# Fitting a helical minibinder to YqfC

The starting design is a 69-residue minibinder that lays two helices across the strands and neighbouring loops of sporulation protein YqfC, from unclassified Lachnospiraceae.

Target: MRERITDQLQLPTDIMLGAAILTLSDNRILKVENVQGILGCDEKQIRIMTKHFRITIYGTALMVVSYSRDEVLIKGMIDELHYTSREDGA

Starting design: SEEEIREELKDEAKEILNKVFWIDYETTEELEEAEKEGDKEKAEILEDLLDILEAMIHFLIFVILILSN

Predicted starting complex, target first:
């Protein structure tokens, strides 16, 4: 009962498991968590696959500066974040 | 010239990095399928490959950063 309220403050449930989390600092730094992979990357465009969406980052001087199994750190001048539903449209 | 060589090496490293990113994504998908099928031997091989690919990605990012500075 009261434990459910506390759980809401900590972490999402199974519904949100695997959701991509984007943290944008100004228009210069983008961290993306829960990434499945990078489909393509150049100075103008970075394409990322996540569980629910394909995310395309548009900008200039874009660079992946850190990469791990589930987290990507991108620097540059970020103009647009475009979400495309994956085939199954959850 | 020296600056032409530096730019050419940076472009080559970026091209390689894009190929390694693609393989890393495809390998991740294959691992998920192997786990769904219960193929433990294939999953272990794919996990080892992912470790190698991630190391390659880190190295290439480092090379590109050095060539940019």
């Amino acid at each position: 009962m009261r434990e459910r309220i506390t759980d809401q403050l900590q972490l999402p449930t199974d519904i949100m498991l695997g959701a991509a989390i984007l943290t944008l600092s100004d228009n210069r730094i983008l961290k993306v968590e829960n990434v499945q992979g990078i489909l393509g990357c150049d100075e103008k465009q970075i394409r990322i696959m996540t569980k629910h969406f394909r995310i395309t980052i548009y900008g200039t001087a874009l660079m992946v500066v850190s990469y791990s199994r589930d987290e990507v750190l991108i620097k540059g001048m970020i103009d647009e974040l475009h979400y495309t539903s994956r085939e199954d449209g959850a | 010239s020296e600056e032409e060589i530096r730019e050419e090496l940076k472009d080559e490293a970026k091209e390689i990095l894009n190929k390694v990113f693609w393989i890393d994504y495809e390998t991740t998908e294959e691992l998920e399928e192997a786990e769904k099928e219960g193929d433990k031997e294939k999953a272990e091989i794919l996990e080892d490959l992912l470790d190698i690919l991630e190391a390659m990605i880190h190295f290439l990012i480092f090379v590109i950063l050095i060539l940019s500075n």

From helix 1, F21 rests against target I38, V64 and Y67, while Y25 covers target Q36, G37, L39 and M49. Helix 2 follows the target from M63 to R69. All structures and binding outcomes here are computed, not measured. Each variant mutates the baseline, meaning the best binder design so far.

## 1. F21L/I61Q

Is it true that F21L/I61Q would leave binding unaffected?

Prediction: No, binding would drop sharply. Binder F21 and I61 normally cover a largely hydrophobic patch including target I38, V64 and V65. Shrinking one and making the other polar plausibly spoils that cover, but the variant has no reliable modelled placement.

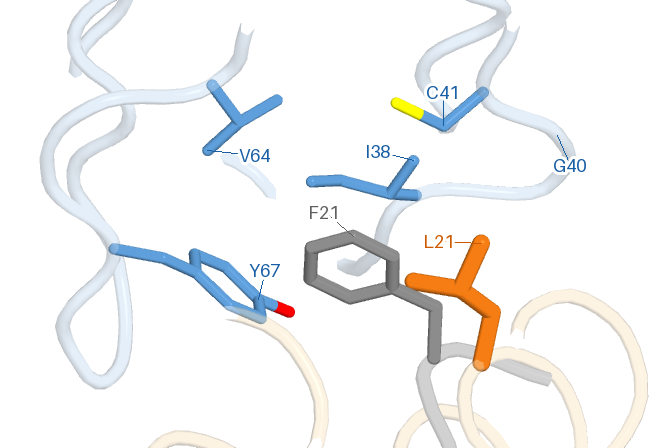
F21L near target I38, V64 and Y67, with the old side chain gray, the new orange and target residues blue. Dashes in these pictures mark polar contacts in a single prediction; the description keeps to bonds found in a majority of the models.

## 2. N18W/D24F

Could N18W/D24F give the binder a tighter hold?

Prediction: No, a much looser one. Binder N18 hydrogen-bonds to the target's C41 backbone, and D24 to target Y67. Bulky aromatics probably forfeit these bonds, though the new arrangement is uncertain.

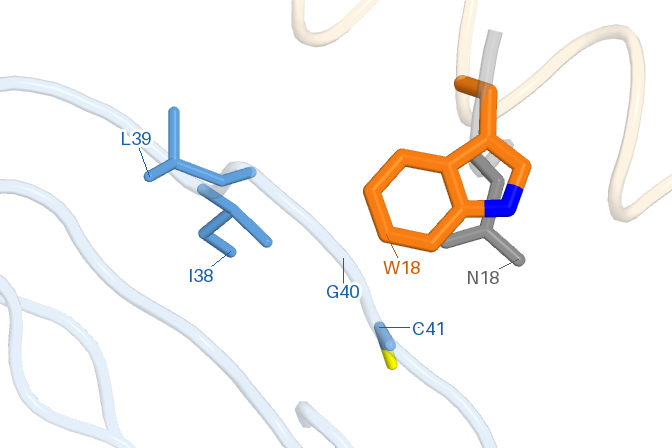
N18W near target L39, G40 and C41.

## 3. I57L/H58N

Which better describes I57L/H58N: stronger than the baseline, or weaker?

Prediction: A stronger binder, and the new baseline. Position 57 still leans on target Y67, and 58 still hydrogen-bonds to its backbone. Binder E32 gains a hydrogen bond to target Q36, but contacts at the mutated sites do not explain the improvement.

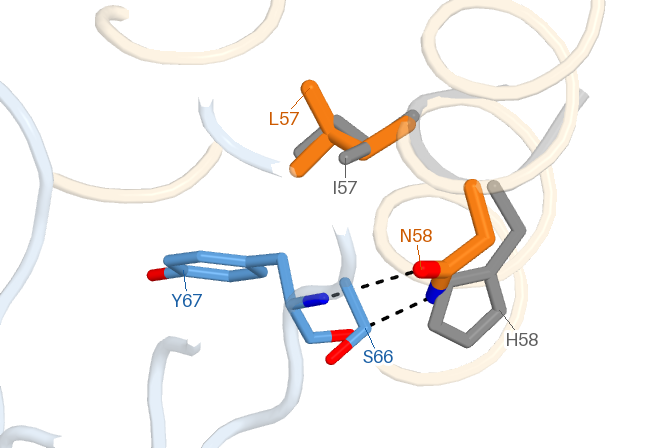
I57L/H58N beside target S66 and Y67.

## 4. I61Y/L65W

Does I61Y/L65W still hold onto the target as well as before?

Prediction: No, far less well. Binder I61 lies along target V64, V65 and S66, and L65 against target M63. Large rings may not fit against this strand, although no dependable structure emerges to show it.

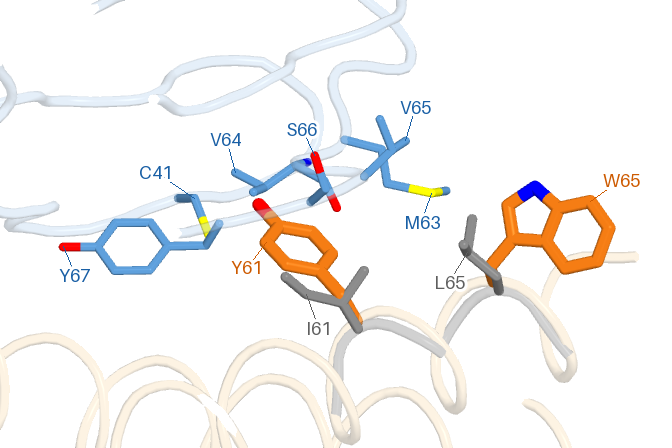
I61Y/L65W overlaid on the baseline's pose, near target M63 through Y67.

## 5. N18Y/D24M/E54I

Is complex formation favoured or disfavoured by N18Y/D24M/E54I?

Prediction: Strongly disfavoured. The original side chains hydrogen-bond to the target's C41 backbone, Y67 and R69 backbone, respectively. Replacing them together may remove too much polar anchoring, but the variant cannot be placed confidently, and no mutation can be singled out.

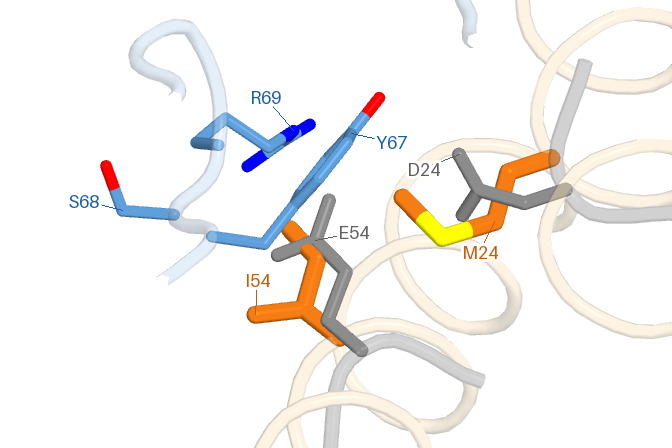
D24M/E54I near target Y67, S68 and R69.

## 6. F21I/W22I

Is it true that F21I/W22I would leave binding unchanged?

Prediction: No, binding would fall steeply. The binder gives up the F21 ring beside target I38 and Y67, and the W22 ring on target L39. Shorter, beta-branched isoleucines may fill these spaces poorly; their contacts remain unresolved.

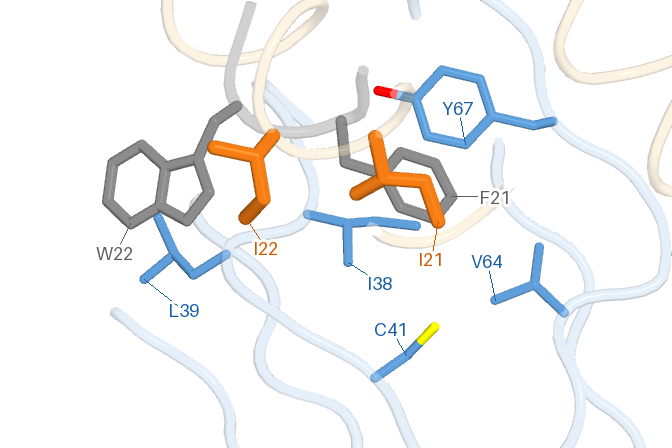
F21I/W22I near target I38, L39, V64 and Y67.

## 7. W22L/E29M

Could W22L/E29M tighten the binder's hold?

Prediction: Yes, a tighter hold, so both mutations stay. Binder L22 still meets target L39, so that contact needs no ring. Where E29 only grazes target Q36 and R86, M29 settles against Q36, perhaps adding useful buried surface. Either mutation could be responsible.

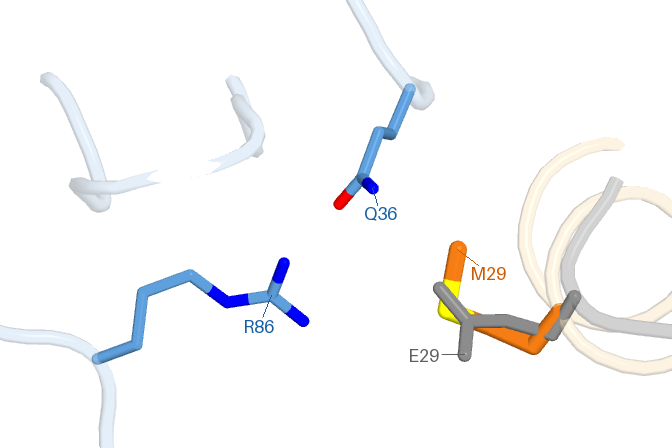
E29M beside target Q36 and R86.

## 8. Y25W/T28D/L65M

Is Y25W/T28D/L65M a stronger binder than the baseline, or a weaker one?

Prediction: A much weaker one. Binder W25 covers the same patch as tyrosine but loses the hydrogen bond to target R86. D28 largely gives up threonine's contact with target Q36, while M65 still meets target M63. A poorer fit around Q36 is one possible cause.

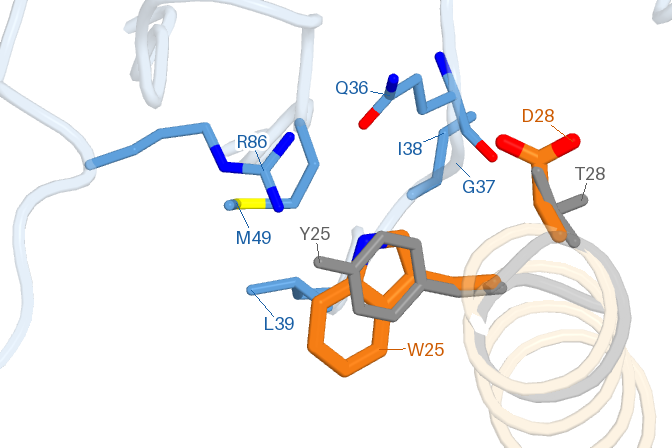
Y25W/T28D near target Q36, L39, M49 and R86.

## 9. E47S/E54I/L57I

Does E47S/E54I/L57I hold on as well as before?

Prediction: Yes, and even better; it becomes the baseline. Binder S47 hydrogen-bonds to target R69 through both backbone and side chain, where E47 hardly reaches it. Position 54 trades a salt bridge with R69 for packing across target Y67, S68 and R69. Position 57 reverts to isoleucine, still against Y67. Together, these contacts seem to outweigh the lost charge pair.

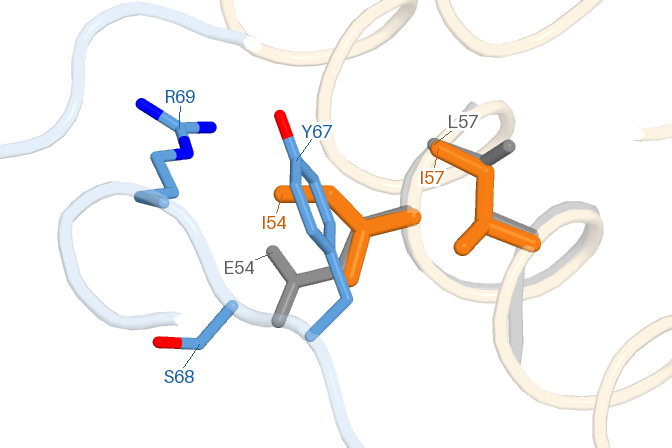
E54I/L57I beside target Y67, S68 and R69.

## 10. Y25D/I54L

Does Y25D/I54L favour or disfavour complex formation?

Prediction: It is heavily disfavoured. Binder L54 keeps isoleucine's partners, but D25 merely brushes the patch tyrosine covers. Binder F21 also loses target V64, and D24 leaves target Y67, although D24 and L50 gain bonds to target R69. A short, charged side chain probably cannot replace the ring at 25.

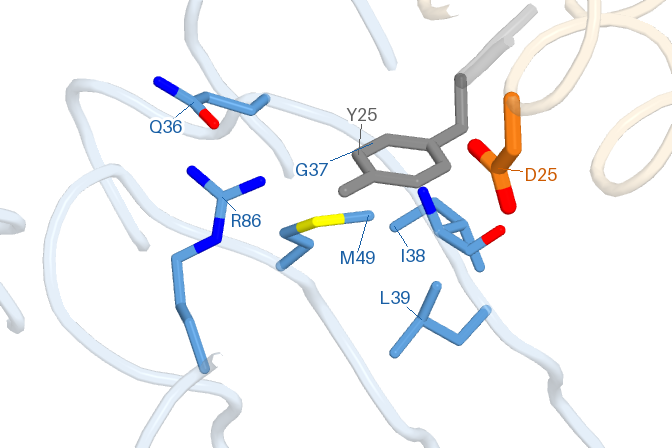
Y25D near target Q36, G37, L39 and M49.

## 11. K14A/N18K/I54M

Is it true that K14A/N18K/I54M would make no difference to binding?

Prediction: No, binding would drop. Binder A14 loses the salt bridge to target E43, and K18 touches target C41 without asparagine's hydrogen bond. M54 keeps target S68 but loses Y67 and R69. The cost may be shared among these losses.

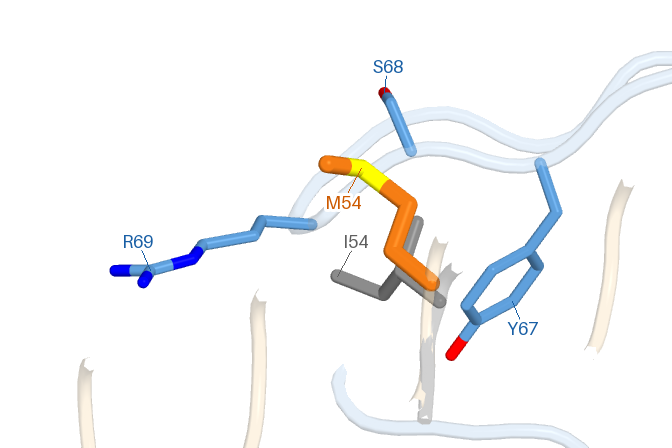
I54M beside target Y67, S68 and R69.

## 12. F21L/L50Y

Could F21L/L50Y give a firmer grip on the target?

Prediction: No, a looser one. Binder L21 retains target I38 and Y67 but misses V64. Y50 keeps leucine's contact with target R69 and adds a hydrogen bond to its backbone, while binder I54 loses R69. The extra bond apparently cannot repay the lost packing.

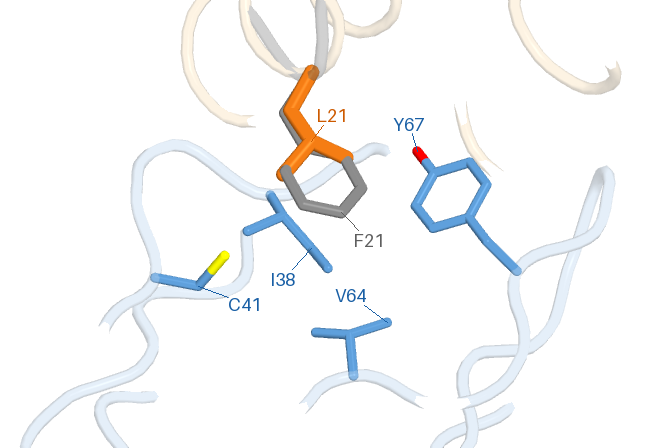
F21L near target I38, C41, V64 and Y67.

## 13. F21H/I61S

Which describes F21H/I61S: a stronger binder or a weaker one?

Prediction: A far weaker one. Binder H21 loses target V64, and S61 only skims it, whereas isoleucine spans V64 through S66. Binder N58 gains packing against target Y67, but polar replacements at 21 and 61 appear ill suited to the target's valines.

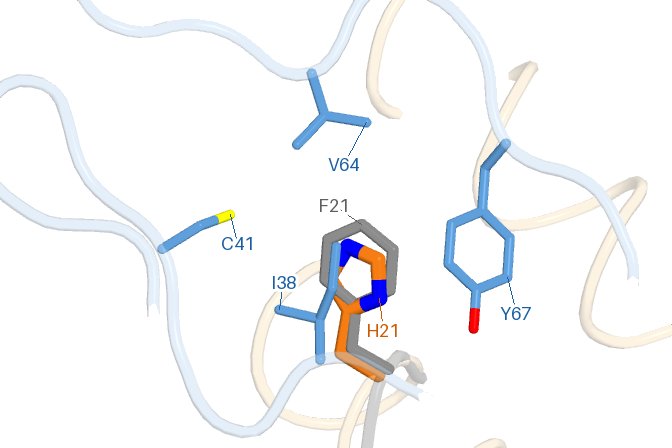
F21H near target I38, V64 and Y67.

## 14. K14Y/I57F

Does K14Y/I57F keep as good a hold as the baseline?

Prediction: No, it holds on much less well. Binder Y14 meets target C41, and binder K10 takes over the salt bridge to target E43. F57 stays on target Y67 while binder I54 loses it, suggesting that the larger ring crowds its neighbour.

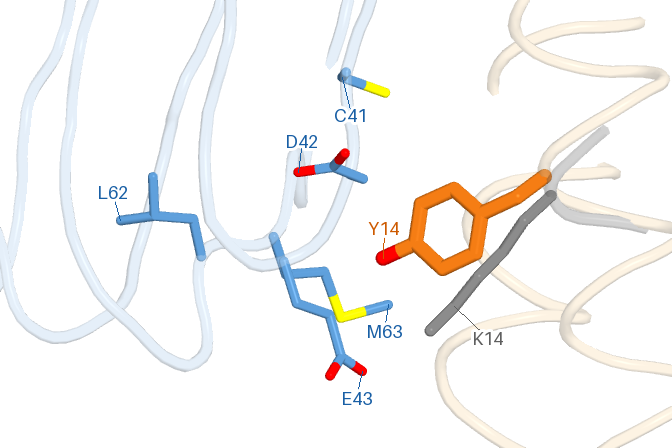
K14Y near target C41, D42 and E43.

## 15. K14A/E15K/Y25F

Is complex formation favoured or disfavoured by K14A/E15K/Y25F?

Prediction: Neither; it is about the same, and the baseline stays. Binder F25 preserves tyrosine's packing without the hydrogen bond to target R86. A14 drops the salt bridge to target E43, and position 15 has no lasting contact either way. Both lost bonds therefore look dispensable, which points to N18K or I54M as the trouble in variant 11.

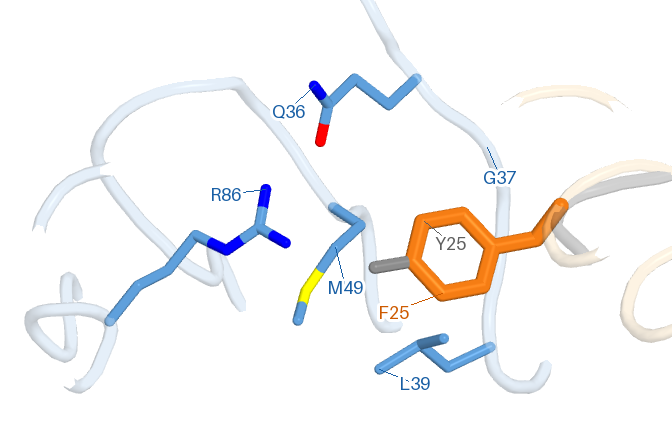
Y25F near target Q36, L39, M49 and R86.

## 16. I16Q/E44K

Is it true that I16Q/E44K would leave binding unaffected?

Prediction: Yes, essentially unaffected, and the baseline stays. Neither binder position engages the target steadily before or after mutation, which probably explains the tolerance.

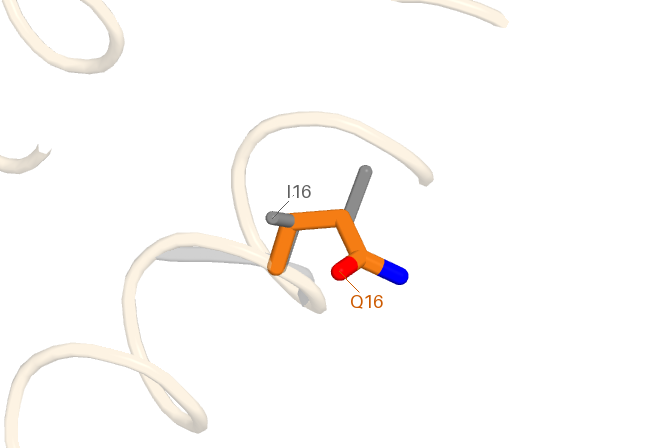
I16Q, with no target residue close enough to draw.

## What YqfC asks of a binder

The best design is variant 9, predicted to bind far better than the start. Its net mutations are W22L/E29M/E47S/E54I/H58N.

Final design: SEEEIREELKDEAKEILNKVFLIDYETTMELEEAEKEGDKEKAEILSDLLDILIAMINFLIFVILILSN

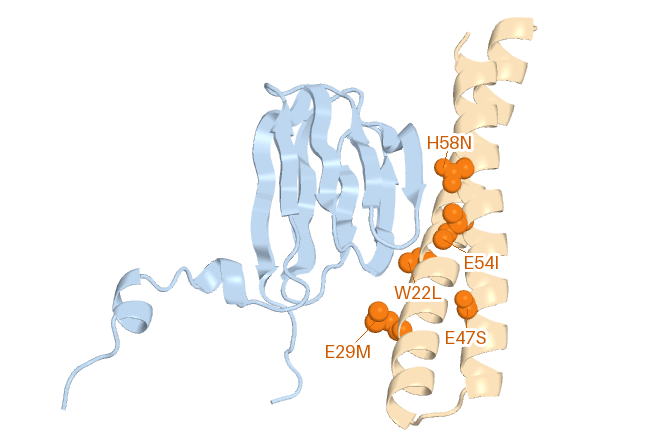
The final complex, with the target pale blue, the binder pale orange and side chains that differ from the start as orange spheres.

On helix 1, the predictions favour phenylalanine at 21, reaching target I38, V64 and Y67, and tyrosine or phenylalanine at 25, covering target Q36, G37, L39 and M49. They support keeping N18 and D24 as compact hydrogen-bonding partners for target C41 and Y67, and pairing L22 with M29 against target L39 and Q36.

On helix 2, they favour medium-sized aliphatic side chains at 54, 57, 61 and 65 along the target's M63 to R69 stretch. Small polar residues complete the fit, with N58 bonding to the target's Y67 backbone and S47 to target R69.

They argue against smaller or polar replacements at 21, aspartate at 25, polar residues at 61, and bulky aromatics at 18, 24, 57, 61 or 65. Because every variant combines mutations, each single-position preference remains an inference.